# A nanobody against a tetracycline repressor-like domain

The target is the tetracyclin repressor-like C-terminal domain-containing protein of Pusillimonas sp. ANT_WB101: MSPARSCGCTTGSIATDLHAWAEQFFEEMTSEPGKAMVRDVIASTAGVGAPVPCSAFTREQIQTMLARAASRGEAAPDMDTVMDRFVAPVMYRNLFQSEPMSAERARALIQSCLDNSD

The starting binder is a 120-residue nanobody: EVQLVESGGGLVQPGGSLRLSCTTSTSDFSIAIMGWYRQAPGKQRELVASIDIDGSTEYADSMKGRFTISRDNARNTVFLEMNNLTTEDTAVYYCNALVSSREGWLFLYWGQGTQVTVSS

Predicted starting complex, target first:
């Protein structure tokens, strides 16, 4: 991690940025505080849509990376792609807590966002 | 907004089968994951199964291969095929969906539930 850079994006590729971010996101979501936060969402409702507790910070982090990629002229996944194919599966698996996602699966999910194959 | 409508519940004899369906209505959201939970009287709501946008599934350990989840992405519908039902499967079954907005917000929605009663 370079102390001279605000977001650690010194070389400035979307692939490097998203992978680094995804590693931190996964570690945070699989921690005990992360699990407790997600569990509270399950406990809180029937019927009315409830925002997932971490989505404000998560959205801002992703948006910053995508905006930087755009300013560099890089092709990057849409916000929807990152949210649907990486963030949602990681969060939802933590809601169930029955089979935690492996780090390899999480890396594969974020890589699929970058492959632009869909 | 987002609405989830369950159907297919009802009364069935032990050994019987039911197919639940849940349709998510939305104009502005992408449906990343759909799933089924159940809650028997006096018990906590528990996982039955979930299915991702790419078709990957997860089942609770206690489902002995009797239940199968599937989804029709074109119709925003999730199904739960339940076979060889026993009285222990009696519960209210809820569907849920984790959806994303175009602005990158995630929301969790629950259906109202559909009663499944297994009795002779």
């Amino acid at each position: 991690m370079s102390p001279a850079r605000s977001c650690g994006c010194t070389t400035g590729s979307i692939a490097t940025d998203l992978h680094a971010w995804a590693e931190q996101f996964f570690e945070e979501m699989t921690s005990e505080p992360g699990k407790a936060m997600v569990r509270d969402v399950i406990a809180s409702t029937a019927g009315v849509g409830a925002p997932v507790p971490c989505s404000a910070f998560t959205r801002e982090q992703i948006q910053t990376m995508l905006a930087r990629a755009a300013s560099r002229g890089e092709a990057a996944p849409d916000m929807d792609t990152v949210m649907d194919r990486f963030v949602a599966p990681v969060m939802y698996r933590n809601l169930f807590q029955s089979e935690p996602m492996s780090a390899e699966r999480a890396r594969a999910l974020i890589q699929s966002c970058l492959d632009n194959s869909d | 907004e987002v609405q989830l409508v369950e159907s297919g519940g009802g009364l069935v004899q032990p050994g019987g089968s039911l197919r639940l369906s849940c349709t998510t209505s939305t104009s502005d959201f992408s449906i990343a994951i759909m799933g089924w939970y159940r809650q028997a009287p006096g018990k906590q709501r528990e996982l039955v199964a979930s299915i991702d946008i790419d078709g990957s599934t997860e089942y609770a350990d206690s489902m002995k291969g009797r239940f199968t989840i599937s989804r029709d992405n074109a119709r925003n519908t999730v199904f739960l095929e339940m076979n060889n039902l026993t009285t222990e499967d009696t519960a209210v079954y809820y569907c849920n969906a984790l959806v994303s907005s175009r602005e990158g917000w995630l929301f969790l929605y629950w259906g109202q539930g559909t009663q499944v009663t297994v009795s002779s």

Residues are numbered sequentially along each chain, not by an antibody scheme. The site centres on a helical stretch of the target carrying Asp84, Ala88, Tyr92 and Phe96, beside a loop that includes Gly49 to Val52. The nanobody lays CDR3 along that loop, while CDR2 reaches the target's Arg93 and Arg105.

Every structure and binding effect here is a computer prediction, not a measurement. Each candidate is built from, and compared with, the best design so far, called the reference.

## The helical face and the neighbouring loop

In the computational model, do I33V and S100N tighten or loosen the complex? They tighten it, and this candidate becomes the reference. Like isoleucine, the binder's Val33 rests on target Ala88, Pro89 and Tyr92. Its Asn100 keeps serine's hydrogen bond to target Asp84 and also reaches Asp80, perhaps because the amide is longer.

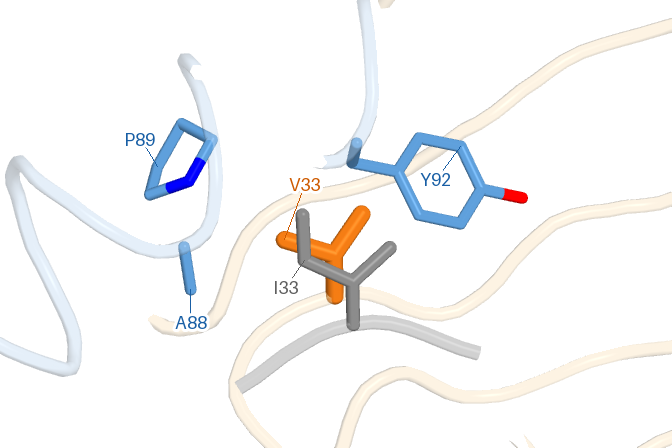
I33V beside target Ala88, Pro89 and Tyr92, with the old side chain gray, the new one orange and target residues blue. Here and below, any dashes link polar atoms that lie close in one sampled model; the description keeps to bonds found in a majority of the models.

Would L98F and L108F disrupt binding? No, they are predicted to enhance it, and both carry forward. The binder's Phe98 adds target Met91 to leucine's contacts with Ala88 and Tyr92. Where Leu108 only grazed the target, Phe108 packs against its Val41 and Ile42, with a backbone hydrogen bond to Ala50. The rings plausibly fill hydrophobic space that the leucines left open.

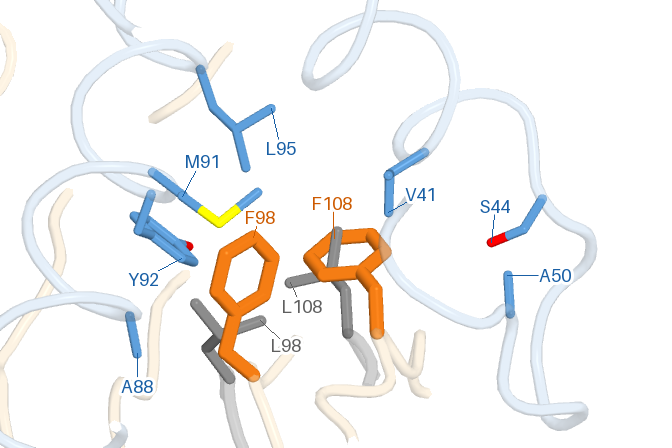
L98F and L108F among target Val41, Ala50, Ala88, Met91 and Tyr92.

What is the expected outcome of G104H and L106I? Probably much weaker binding, so the reference stays. The model finds no reliable placement, leaving only the old contacts as clues. The binder's Leu106 nestles against target Val52, Met83 and Ala88, where isoleucine's branching may fit badly. Histidine also adds bulk where Gly104 skims the surface.

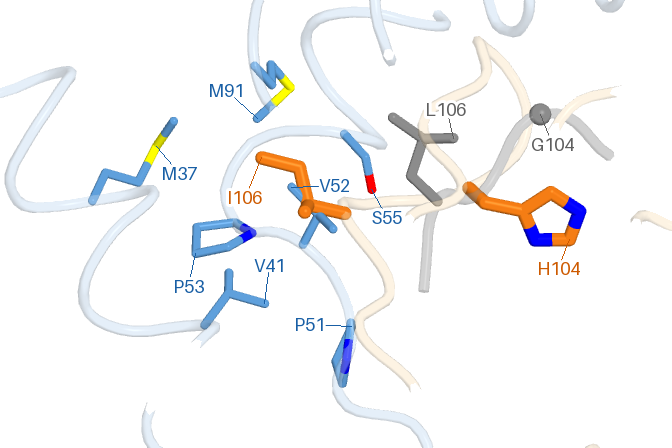
G104H and L106I, laid onto the reference pose, near target Val52, Ser55 and Met91.

Do S30N and F108Y tighten or loosen the modelled complex? They loosen it greatly, leaving no dependable pose. Tyrosine would bring a hydroxyl toward target Val41 and Ile42, a poor setting for a polar group. Asparagine could instead upset the hydrogen bond from binder Ser30 to target Asp84.

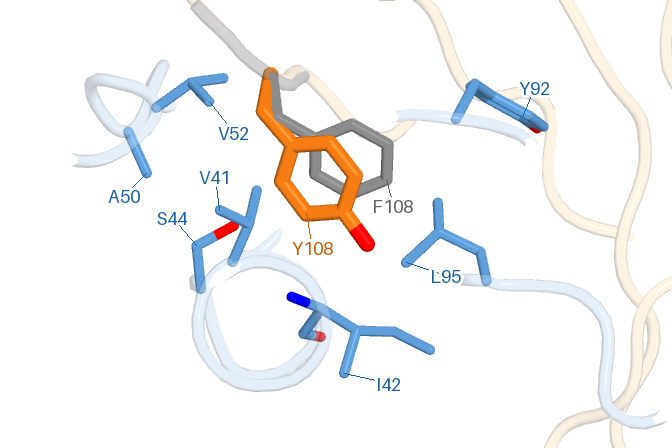
F108Y, laid onto the reference pose, near target Val41, Ile42 and Ala50.

Would F98I and R102D disrupt predicted binding? Yes, severely, and the docking becomes uncertain. Isoleucine probably cannot cover target Ala88, Met91 and Tyr92 as the ring does. The binder's Arg102 hardly meets target Asp80, but aspartate there would put like charges near each other.

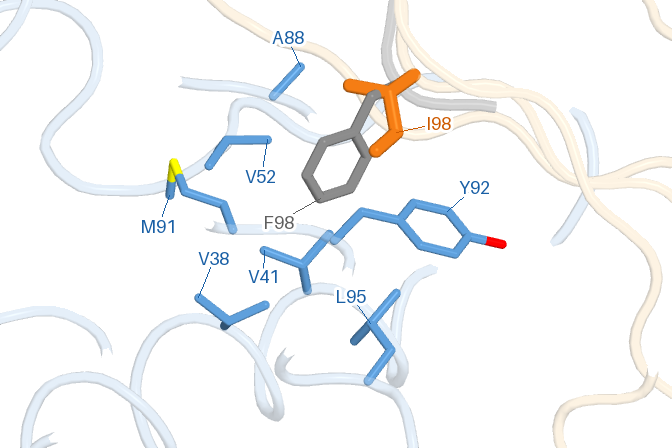
F98I, laid onto the reference pose, near target Ala88, Met91 and Tyr92.

## The charged edges and the CDR3 strand

What should we expect from S30R and R102K? Probably diminished binding. The binder's Arg30 replaces a hydrogen bond to target Asp84 with salt bridges to Asp80 and Asp84, while Lys102 makes no lasting contact. Meanwhile, binder Asn100 loses Asp80 and Leu106 leaves target Met83. The new ion pairs apparently do not repay those losses.

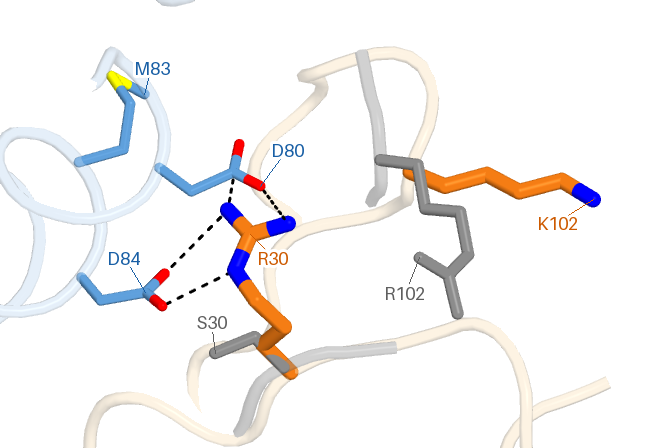
S30R and R102K near target Asp80, Met83 and Asp84.

In the model, do Y59F and Y109I tighten or loosen the complex? They loosen it sharply. The binder's Tyr109 lay against target Val48 and Gly49, whereas isoleucine only brushes Gly49. Binder position 59 gives up a marginal contact with target Phe96, and neighbouring Glu58 loses its salt bridge to target Arg93. The damage may therefore come from either side of the interface.

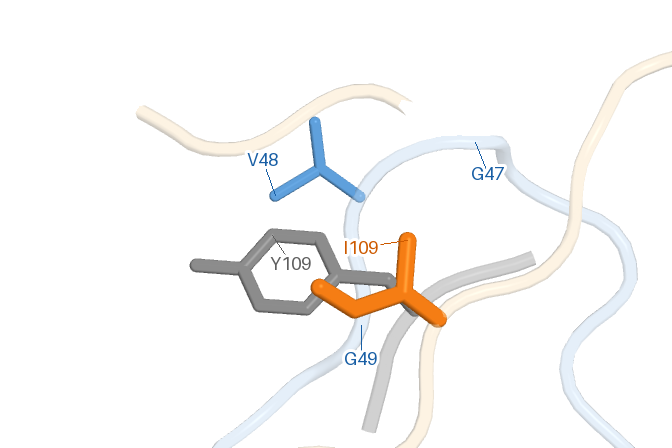
Y109I beside target Gly47, Val48 and Gly49.

Would S50G and L106V disrupt binding? Yes, a large loss is predicted. The binder's Val106 keeps its backbone hydrogen bond to target Val52 and still touches Met83, but no longer packs on Val52 or Ala88. Its Gly50 largely gives up serine's contacts with target Tyr92 and Phe96. Both smaller residues probably leave gaps.

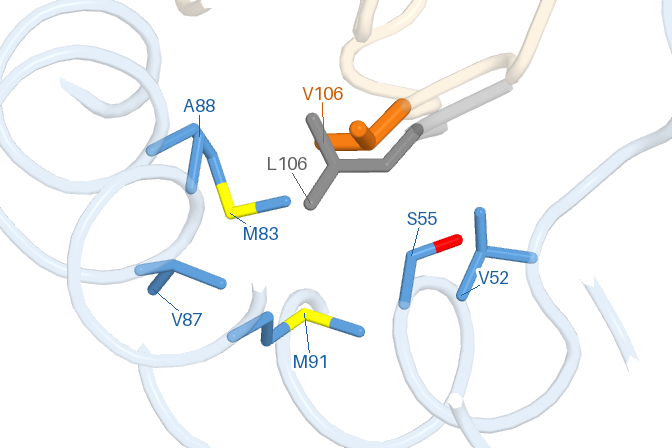
L106V among target Val52, Met83 and Ala88.

What is the expected outcome of V33I and N100S, which restore the starting residues? Probably unchanged binding, so the reference keeps Val33 and Asn100. The binder's Ile33 covers the same target patch, and Ser100 bonds to target Asp84 without reaching Asp80. With the phenylalanines present, the earlier advantage of this pair is no longer evident.

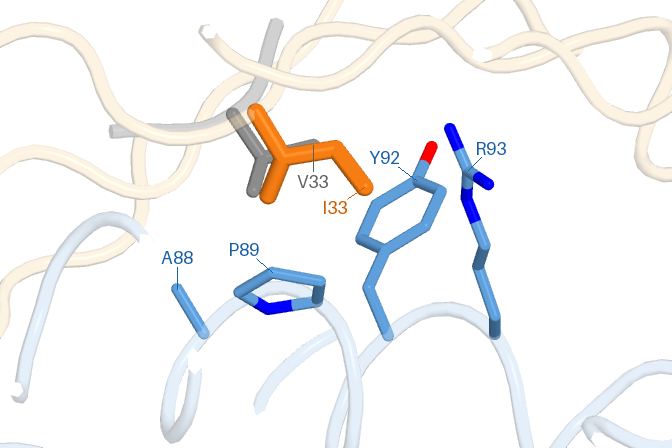
V33I beside target Ala88, Pro89 and Tyr92.

Do D54L and L106G tighten or loosen the computed complex? They loosen it drastically, and no convincing pose emerges. Glycine removes the whole side chain that the binder sets against target Val52, Met83 and Ala88. Leucine at binder position 54 also removes a negative charge loosely facing target Arg85 and Arg105.

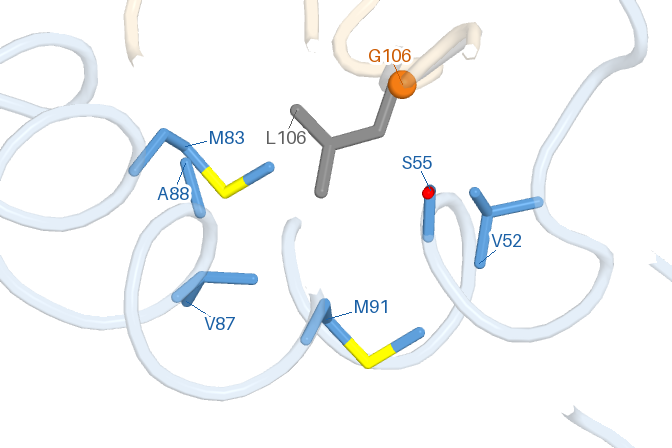
L106G near target Val52, Met83 and Ala88.

Would N100V and F107V disrupt binding in the model? Yes, badly. The binder's Val100 touches target Met83, but its side chain cannot hydrogen-bond to Asp80 or Asp84. Its Val107 contacts target Gly49 and Ala50, losing phenylalanine's hold on Pro51. A polar anchor and a ring against proline vanish together, and either could matter.

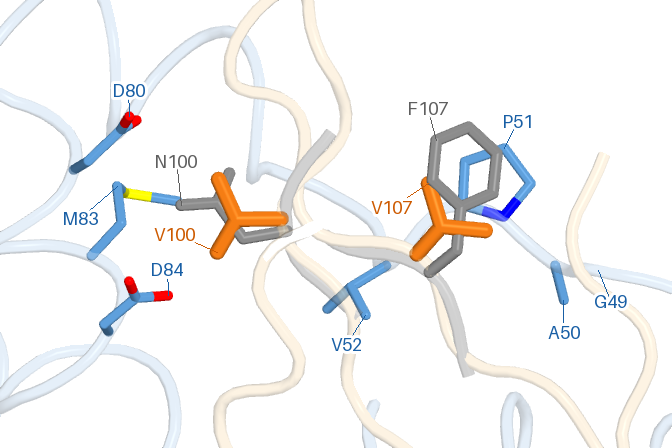
N100V and F107V near target Ala50, Pro51, Asp80 and Asp84.

What is expected of S30D and F107P? Probably far weaker binding, with no trustworthy pose. Aspartate at binder position 30 would face the target's negative Asp84. Proline removes the ring lying on target Ala50 and Pro51, and may distort the CDR3 backbone that pairs with this loop.

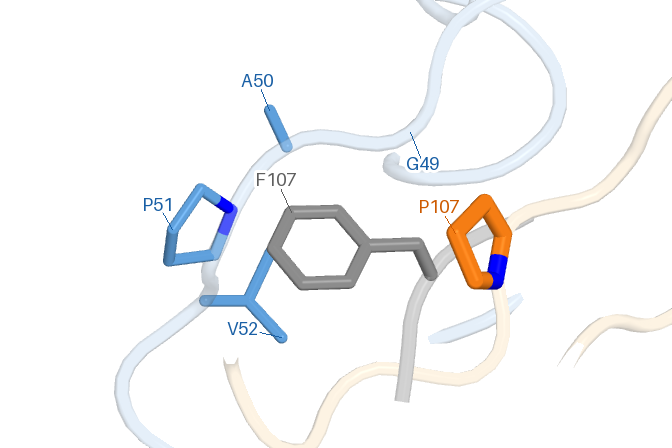
F107P beside target Gly49, Ala50, Pro51 and Val52.

Do G35E and E58Y tighten or loosen the predicted complex? They loosen it so much that its arrangement is unclear. The binder's Glu58 packs on target Arg93 and Phe96 and forms a salt bridge with Arg93, which tyrosine cannot replace. Glutamate at binder position 35 may crowd target Tyr92.

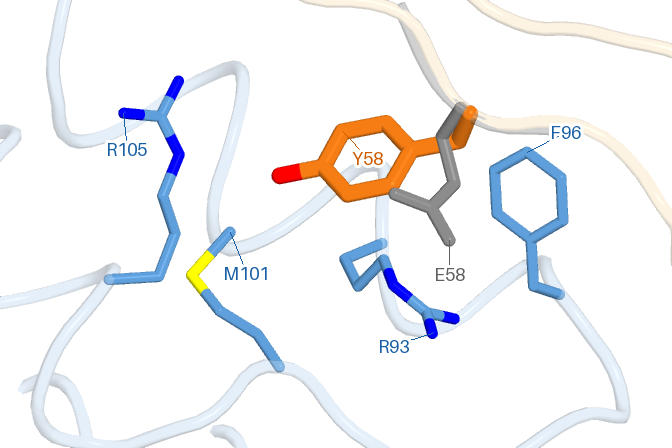
E58Y, laid onto the reference pose, near target Arg93 and Phe96.

## The CDR3 tip and the contacts around Tyr92

Would S101D and W105Y disrupt binding? No, they are predicted to enhance it, and this candidate becomes the reference. The binder's Trp105 packed on target Ala56, and Tyr105 packs on Arg59 as well, perhaps because the smaller ring seats better. Binder Phe98 also gains target Ile42. Neither serine nor aspartate at position 101 holds a contact, so its contribution is unclear.

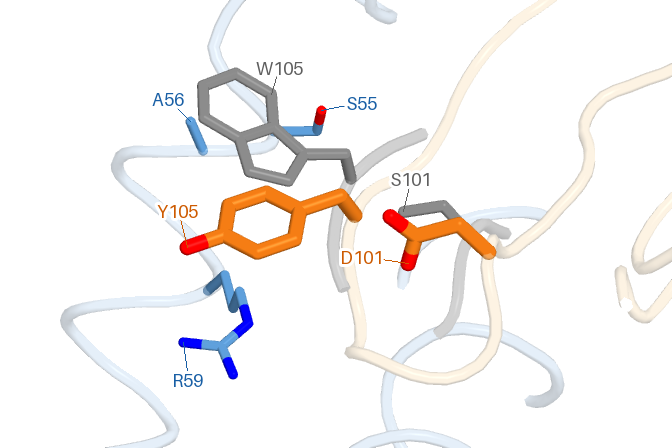
S101D and W105Y with target Ser55, Ala56 and Arg59.

What is the expected outcome of S50V and Y105A? Probably diminished binding. The binder's Val50 keeps target Tyr92 and adds Arg93, but Ala105 loses the ring's packing on target Ala56 and Arg59. That loss may outweigh the gain.

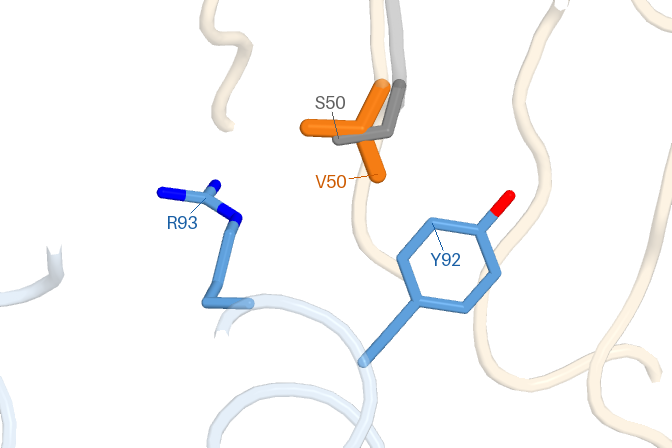
S50V beside target Tyr92 and Arg93.

In the model, do Y105Q and Y109H tighten or loosen the complex? They loosen it. The binder's His109 preserves the contact with target Gly49, while Gln105 leaves Ala56 and Arg59 and merely grazes Pro51 and Ser55. As with alanine, the result suggests that position 105 benefits from a ring.

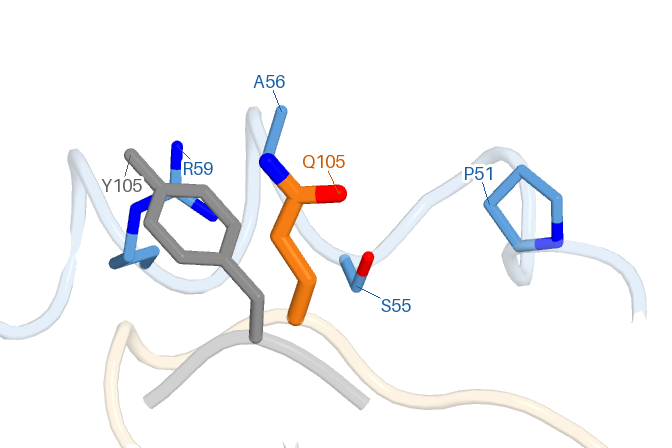
Y105Q near target Pro51, Ser55, Ala56 and Arg59.

Would V33F and D54T disrupt predicted binding? Yes, it weakens. The binder's Phe33 retains valine's partners and adds target Arg93, but the whole nanobody shifts. Its Thr54 cannot keep the salt bridge that aspartate makes to target Arg105 in this reference. Excess bulk, lost charge or both may be responsible.

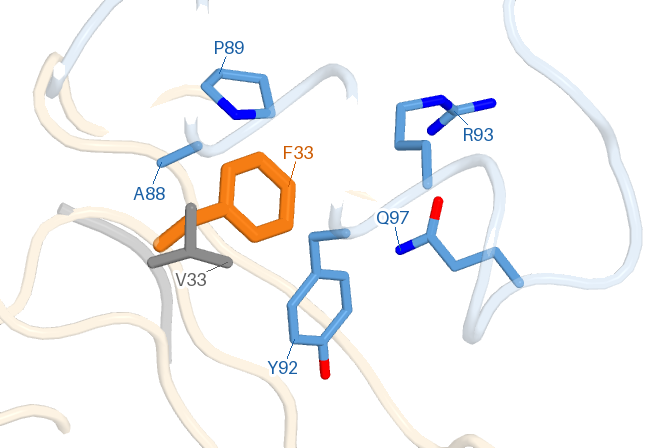
V33F among target Ala88, Pro89, Tyr92 and Arg93.

What should we expect from F98L and F108L, a return to the starting leucines? Probably diminished binding. The binder's Leu98 keeps target Ala88 and Tyr92 but loses Ile42, Val52, Met91 and Phe96. Its Leu108 retains the backbone bond to target Ala50 without the ring's packing on Ile42, Thr45 and the loop. This supports the value of the phenylalanines as a pair.

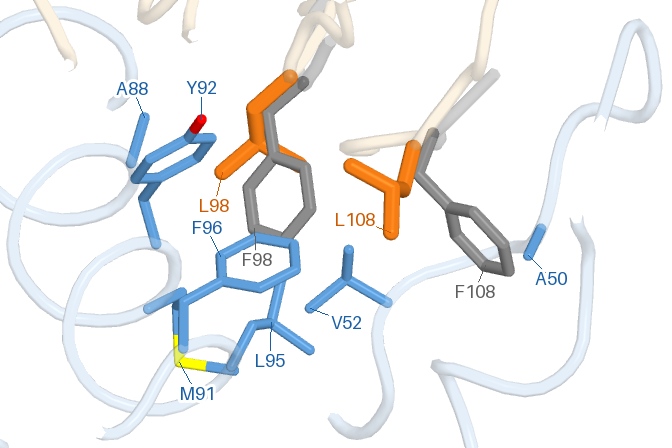
F98L and F108L near target Ala50, Val52, Met91, Tyr92 and Phe96.

Do L106M and Y109P tighten or loosen the modelled complex? They loosen it greatly, and the pose moves. The binder's Met106 keeps its backbone bond but, like valine, loses packing on target Val52 and Ala88. Its Pro109 scarcely reaches target Gly49. Leucine's shape seems to matter, although every replacement for it comes with another mutation.

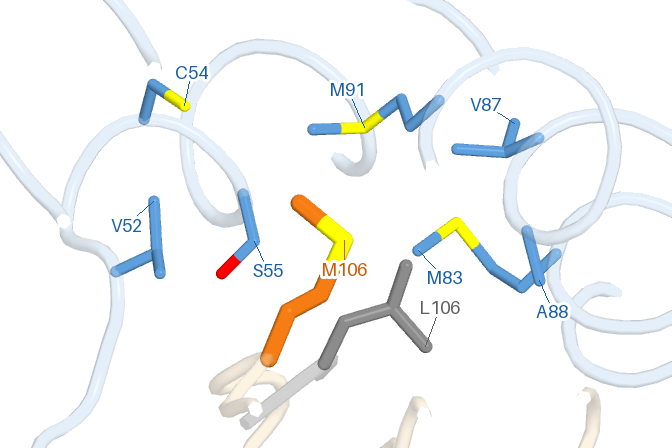
L106M among target Val52, Ser55, Met83 and Ala88.

## What this target wants

The best design carries I33V, L98F, S100N, S101D, W105Y and L108F. It has a confidently modelled interface and is predicted to bind far better than the start: EVQLVESGGGLVQPGGSLRLSCTTSTSDFSIAVMGWYRQAPGKQRELVASIDIDGSTEYADSMKGRFTISRDNARNTVFLEMNNLTTEDTAVYYCNAFVNDREGYLFFYWGQGTQVTVSS

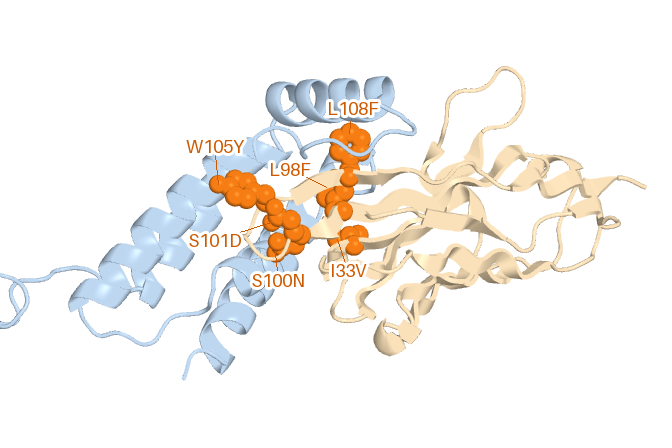
The final complex, with the target pale blue, the binder pale orange and side chains that differ from the start as orange spheres.

The predictions favor a hydrophobic CDR3 core: phenylalanines at binder positions 98 and 108 against the target surface spanning Ile42, Val52, Met91 and Tyr92, and leucine at 106. Backbone hydrogen bonds from 106 and 108 hold the target loop. Rings are also favored at binder 105, 107 and 109, facing target Arg59, Pro51 and Gly49 respectively.

Around this core, the models prefer compact polar residues at binder 30 and 100 for the target's aspartates, and acids at 54 and 58 for its arginines. Valine or isoleucine suits binder position 33.

Because mutations come in pairs, individual preferences remain inferences. The predictions argue against shrinking or reshaping the core side chains, putting proline in the CDR3 strand, placing acids opposite target Asp80 or Asp84, and gaining a contact at the expense of its neighbours.